# Changes to a three-helix minibinder against a bacterial pterin pyrophosphokinase

## The site and the starting design

The target was bacterial 2-amino-4-hydroxy-6-hydroxymethyldihydropteridine pyrophosphokinase, an enzyme of folate biosynthesis. The site posed a mixed chemical problem. One target helix offered small and greasy side chains interspersed with polar and positively charged ones, and beyond its end lay a loop with exposed backbone groups. A binder therefore had to cover greasy patches while still satisfying polar groups beside them.

Target sequence: MQKQIFIGIGANLGSPLAQCQRALTLLSGHPQLHLVRTSSFYESEPLVPGGVSPKTVPCYVNAVCEMTTELSPAKVLEILIQIEKEMGRERRAKWESRIIDLDFLAYENVVLNSSQLTLPHPEMAHRSFVLVPLCEIAPQWMHPVLKKTVGEMVQLMGQNQKITPLMLLTR

Starting binder sequence: MSEEEELEEFLEMFLEVARRRGVDPKDLEELRREYKQLMRQFRRGEISADEVLNRLFQAFLELLRRRRR

The 69-residue binder reached the site with helices 1 and 3. From helix 1, F10, M13, F14 and V17 lay against the target helix around A18, R22, T25 and L26, while the R21 side chain hydrogen-bonded to the backbone of target S28, H30 and L33. From helix 3, L53, N54, F57 and F60 covered target Q21, L24, T25, F41 and L168.

Structures and outcomes alike were computed: a structure prediction model's interface score, not a laboratory assay, decided how each variant was judged. Whether any of these designs really binds is unknown. Each step below was compared with the current lead, the best design up to that point.

## E6->Q

This step changed E6, on binder helix 1, to glutamine. After E6->Q, the predicted affinity for the target was lower. E6 had been only loosely near target K94, and Q6 made no lasting contact. The likely reason is charge: glutamate can attract a lysine, whereas neutral glutamine does so much less. The starting design remained the current lead.

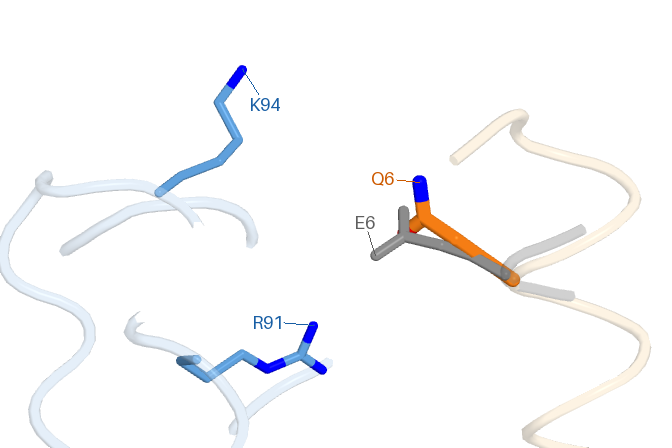
Close-up of E6->Q, with the old side chain in gray, the new one in orange and target residues R91 and K94 in blue. These views use one predicted model apiece and draw its polar contacts as dashes; the description keeps to bonds found in a majority of the models.

## M13->L

Position 13 sits mid-helix 1, facing the target helix. The M13->L change seemed to help, according to the model. Methionine had touched target R22, T25 and L26; leucine was listed against T25 alone. Both side chains are greasy, so the character of the spot was preserved, but the shorter contact list does not explain the gain. M13->L was carried forward into a new current lead.

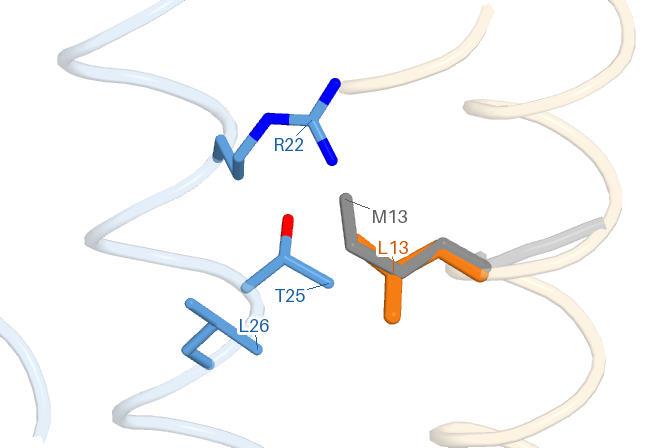
Close-up of M13->L, with target residues R22, T25 and L26.

## R21->K with D50->E

Two changes were made together, R21->K on helix 1 and D50->E on helix 3. Variant R21->K with D50->E had a higher predicted target affinity than the current lead. K21 kept the side-chain hydrogen bonds to the backbone of target S28, H30 and L33, and added contact with G29 and a hydrogen bond to H34. D50 had touched nothing, whereas E50 rested against target L17. Nearby, the unchanged R20 gained a hydrogen bond to the G29 backbone. Both changes kept their charge, and the longer glutamate may simply have reached farther, but the step cannot divide the credit. Both were carried forward.

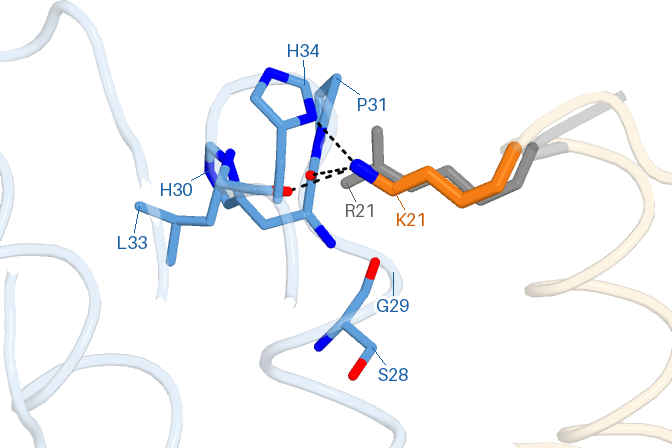
Close-up of R21->K, with target residues S28, G29, H30, P31, L33 and H34.

## F10->Q with Q41->R

This step paired F10->Q, on helix 1, with Q41->R, on helix 2. Owing to the pair, the modelled complex weakened. F10 had packed against target A18 and R22; Q10 only grazed them. Position 41 was away from the target before and after. L13 gained contact with R22, while K21 lost its hydrogen bond to H34. Losing a large greasy ring from the interface is a plausible cause, though the pair alone could not settle it. The current lead was unchanged.

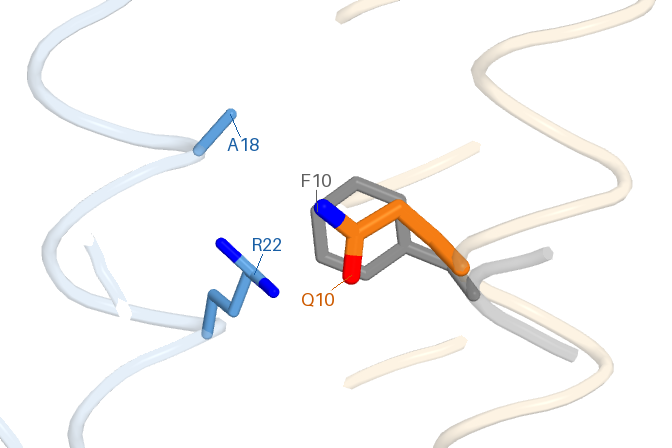
Close-up of F10->Q, with target residues A18 and R22.

## L56->Q

L56 lies on helix 3 and had no lasting contact with the target. In terms of binding the target, L56->Q presumably left the binder on par with the current lead. Q56 made no contact either, so swapping a greasy side chain for a polar one had no visible consequence at the interface. The change was not carried forward.

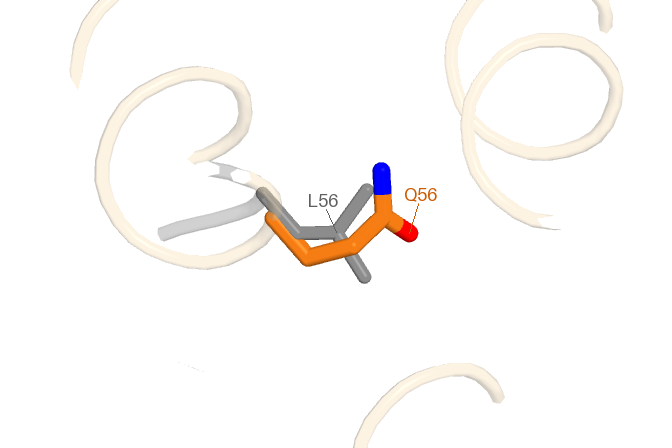
Close-up of L56->Q, with no target residue close enough to be drawn.

## M1->Q with R20->S

Here M1->Q, in the loop at the start of the chain, accompanied R20->S on helix 1. With both included, the binder was expected to track the current lead closely. Position 1 touched nothing in either form. R20 had hydrogen-bonded to the backbone of target G29, and the much shorter S20 only skimmed that residue. The bond's loss carried no net predicted cost, which suggests that it contributed little. Neither change was kept.

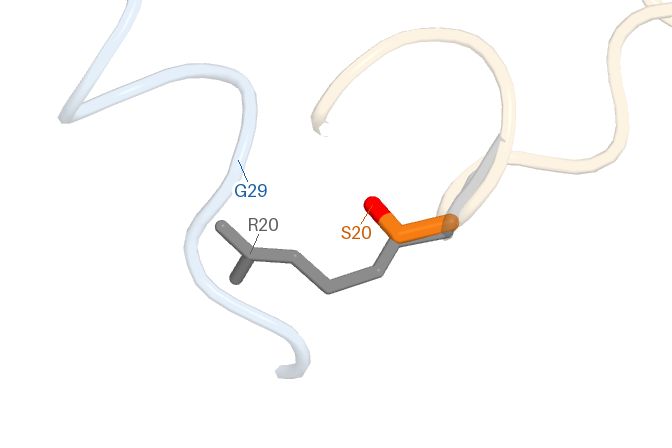
Close-up of R20->S, with target residue G29.

## L31->F

L31 is on helix 2, away from the target. After L31->F, the predicted affinity was the same. Neither leucine nor the larger, aromatic phenylalanine made a lasting target contact, consistent with the flat result. The current lead stood.

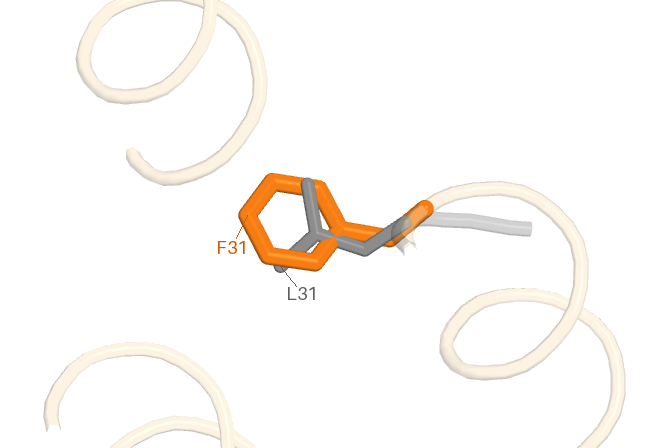
Close-up of L31->F, with no target residue close enough to be drawn.

## L63->V

This step trimmed L63, on helix 3, to valine. The L63->V change seemed to do nothing in the model. Position 63 lacked a target contact both before and after, and the two side chains are similarly greasy. The change was not carried forward.

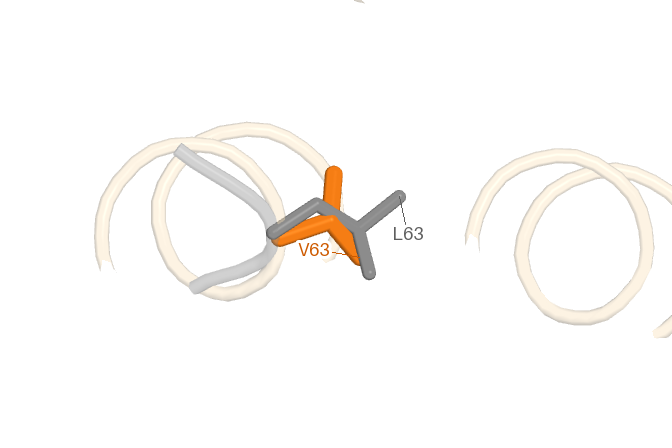
Close-up of L63->V, with no target residue close enough to be drawn.

## Q41->R with N54->L

Q41->R, on helix 2, was combined with N54->L, on helix 3. Variant Q41->R with N54->L had a lower predicted target affinity than the current lead. N54 had hydrogen-bonded to target Q21 and packed against L168; L54 lay against L17 instead. R41 stayed clear of the target, and L13 lost its contact with L26. Leucine cannot hydrogen-bond through its side chain, so Q21 lost a polar partner, a likely but here unisolated cause. The current lead was retained.

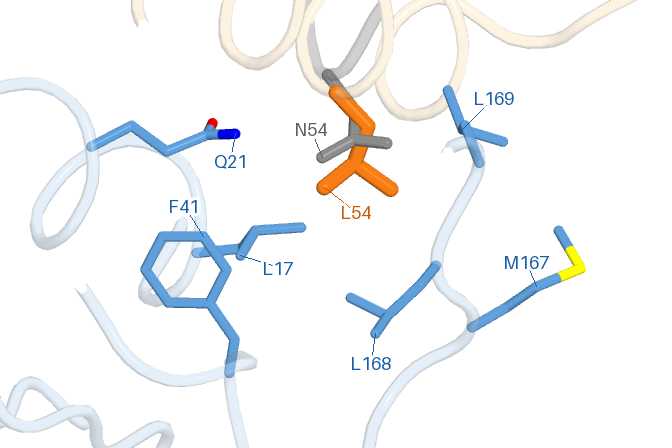
Close-up of N54->L, with target residues L17, Q21, F41, M167, L168 and L169.

## L13->Y with E62->R

L13->Y, on helix 1, came with E62->R, on helix 3. Owing to the two changes, the complex weakened greatly by prediction. L13 had packed against target T25 and L26, while E62 had touched nothing. For the variant, the model could not place either new side chain reliably, so its contacts cannot be read. Tyrosine's extra bulk may have fitted poorly, but E62->R also reversed a charge, and the two effects cannot be separated. Neither was kept.

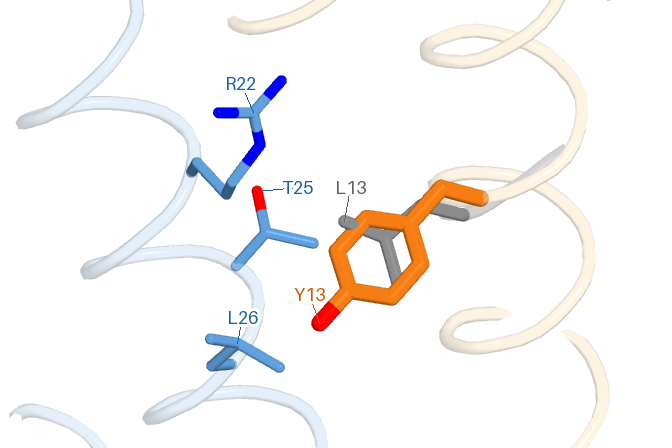
Close-up of L13->Y, with target residues R22, T25 and L26.

## N54->L

This step made N54->L by itself. In terms of binding the target, it presumably made the binder inferior to the current lead. The hydrogen bond to target Q21 and the contact with L168 disappeared, and L54 packed against F41 and M167. New greasy contacts evidently did not compensate in the model; the loss of the polar partner for Q21 is the simplest explanation. N54 stayed in the current lead.

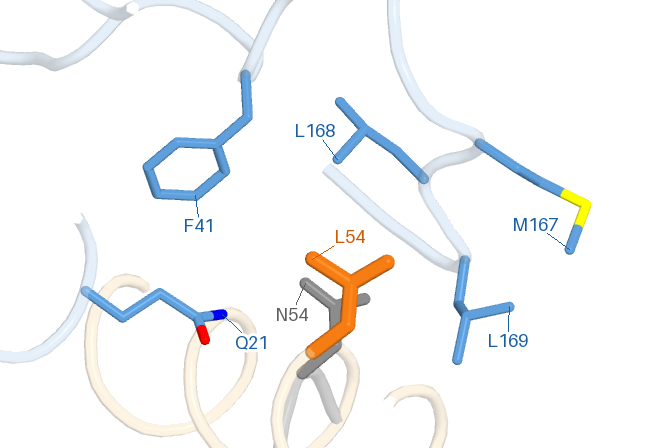
Close-up of N54->L, with target residues Q21, F41, M167, L168 and L169.

## F10->Q

Here F10->Q was made without any companion. As long as it was included, the binder was predicted to underperform the current lead. Q10 again only brushed target A18 and R22, where F10 had packed firmly. The hydrogen bonds from R20 to G29 and from K21 to H34 were lost as well. The smaller, polar glutamine probably covered this patch less well than the aromatic ring. F10 was retained.

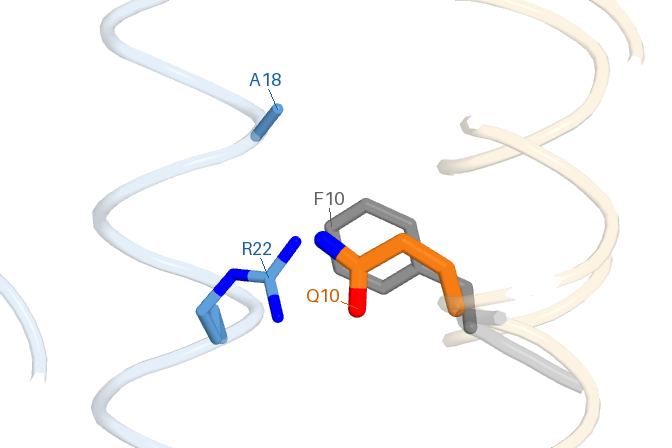
Close-up of F10->Q, with target residues A18 and R22.

## Q41->R

Q41->R, on helix 2, was likewise made alone. After the change, the predicted affinity was the same. Neither side chain had a lasting contact, so even an added positive charge made no difference here. This points to F10->Q and N54->L as the main sources of the losses in the earlier pairs. The current lead was unchanged.

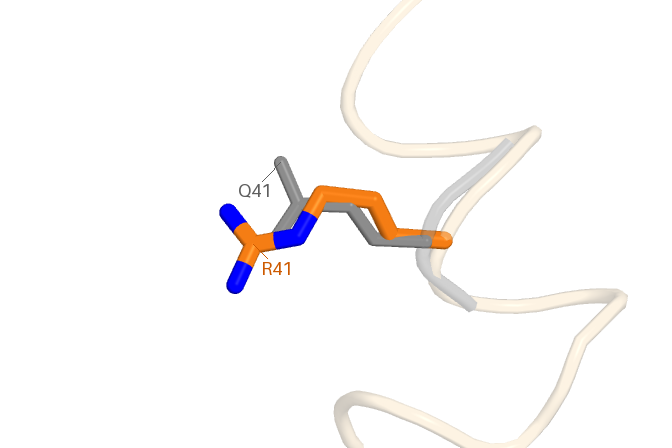
Close-up of Q41->R, with no target residue close enough to be drawn.

## F14->A with E50->P

F14->A, on helix 1, was joined by E50->P, on helix 3. Together, the changes seemed to hurt in the model. F14 had packed against target T25, which A14 hardly reached; E50 had rested on L17, which P50 met only loosely. F10 also shifted from A18 and R22 to Q21, and R20 lost its bond to G29. Alanine removes much greasy bulk and proline fits poorly within helices, so either could be responsible. Neither was carried forward.

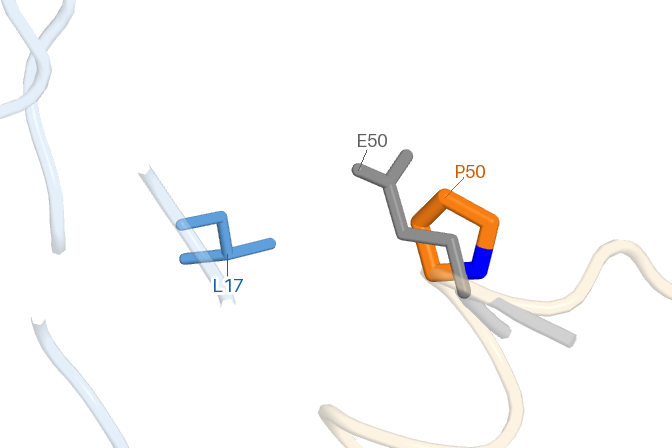
Close-up of E50->P, with target residue L17.

## F57->N

F57, on helix 3, packed against target Q21, L24 and F41. Variant F57->N had a far lower predicted target affinity than the current lead. N57 kept only Q21, and a new contact between L61 and L24 did not make up the difference. A small polar side chain probably could not replace the greasy cover over L24 and F41. F57 was retained.

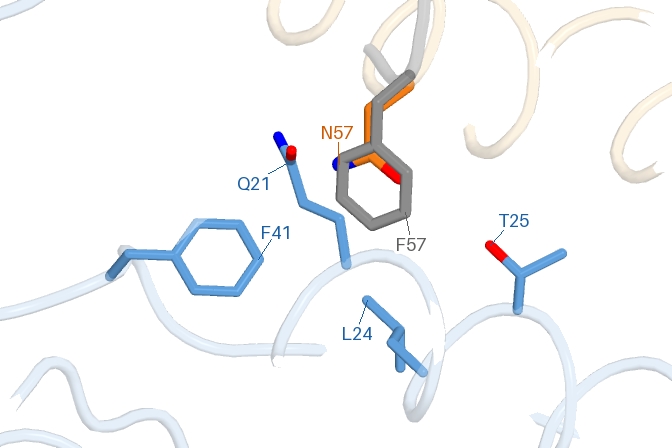
Close-up of F57->N, with target residues Q21, L24, T25 and F41.

## F57->L with L64->Q

F57->L was paired with L64->Q, also on helix 3. Owing to the pair, the predicted complex weakened greatly. L57 kept target Q21 and F41 but lost L24, while position 64 stayed loosely near S28 and L35 in both forms. Leucine is greasy but smaller than phenylalanine and not aromatic, which may explain the loss, though L64->Q could have contributed. The current lead stood.

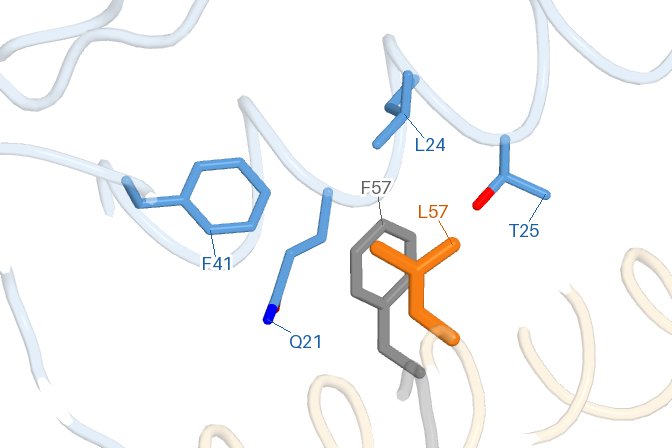
Close-up of F57->L, with target residues Q21, L24, T25 and F41.

## The best design

The best design overall was the one carrying M13->L, R21->K and D50->E. It was predicted to be far better than the starting design, with a confidently modelled interface.

Final binder sequence: MSEEEELEEFLELFLEVARRKGVDPKDLEELRREYKQLMRQFRRGEISAEEVLNRLFQAFLELLRRRRR

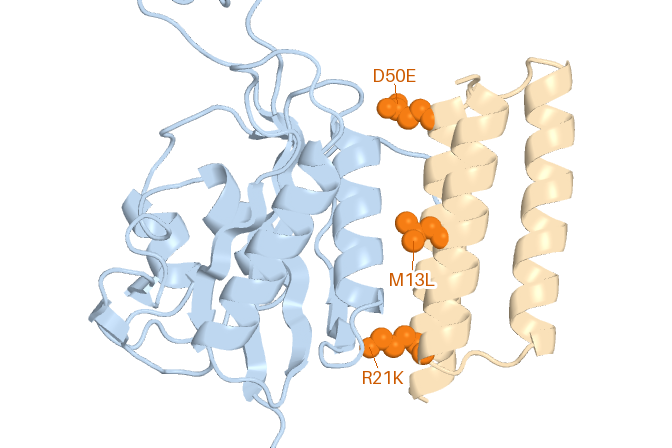
The whole final complex, with the target in pale blue, the binder in pale orange and the side chains that differ from the start as orange spheres.

## What this target wants from a binder

The predictions favor a greasy, partly aromatic face against the target helix. Position 10 needs a large greasy side chain over A18 and R22, since glutamine alone lowered the prediction. Position 57 favors phenylalanine over Q21, L24 and F41: asparagine was much worse, as was leucine, though leucine was tested only with another change. Leucine suits position 13 better than methionine; tyrosine there is doubtful. F14 probably matters too, but its loss was tested only alongside a proline.

Polar groups also need partners. N54 should remain able to hydrogen-bond to Q21, because leucine failed both alone and in a pair. A positive side chain at position 21 suits the backbone around S28, H30 and L33; lysine arrived with D50->E, so its separate benefit is unproven. A negative charge at position 6, near K94, also appears useful. By contrast, the bond from R20 to G29 seems dispensable.

The main things to avoid are shrinking or polarizing the greasy contacts and replacing N54 with a greasy residue. Changes at positions 31, 41, 56 and 63, away from the target, offered no predicted gain.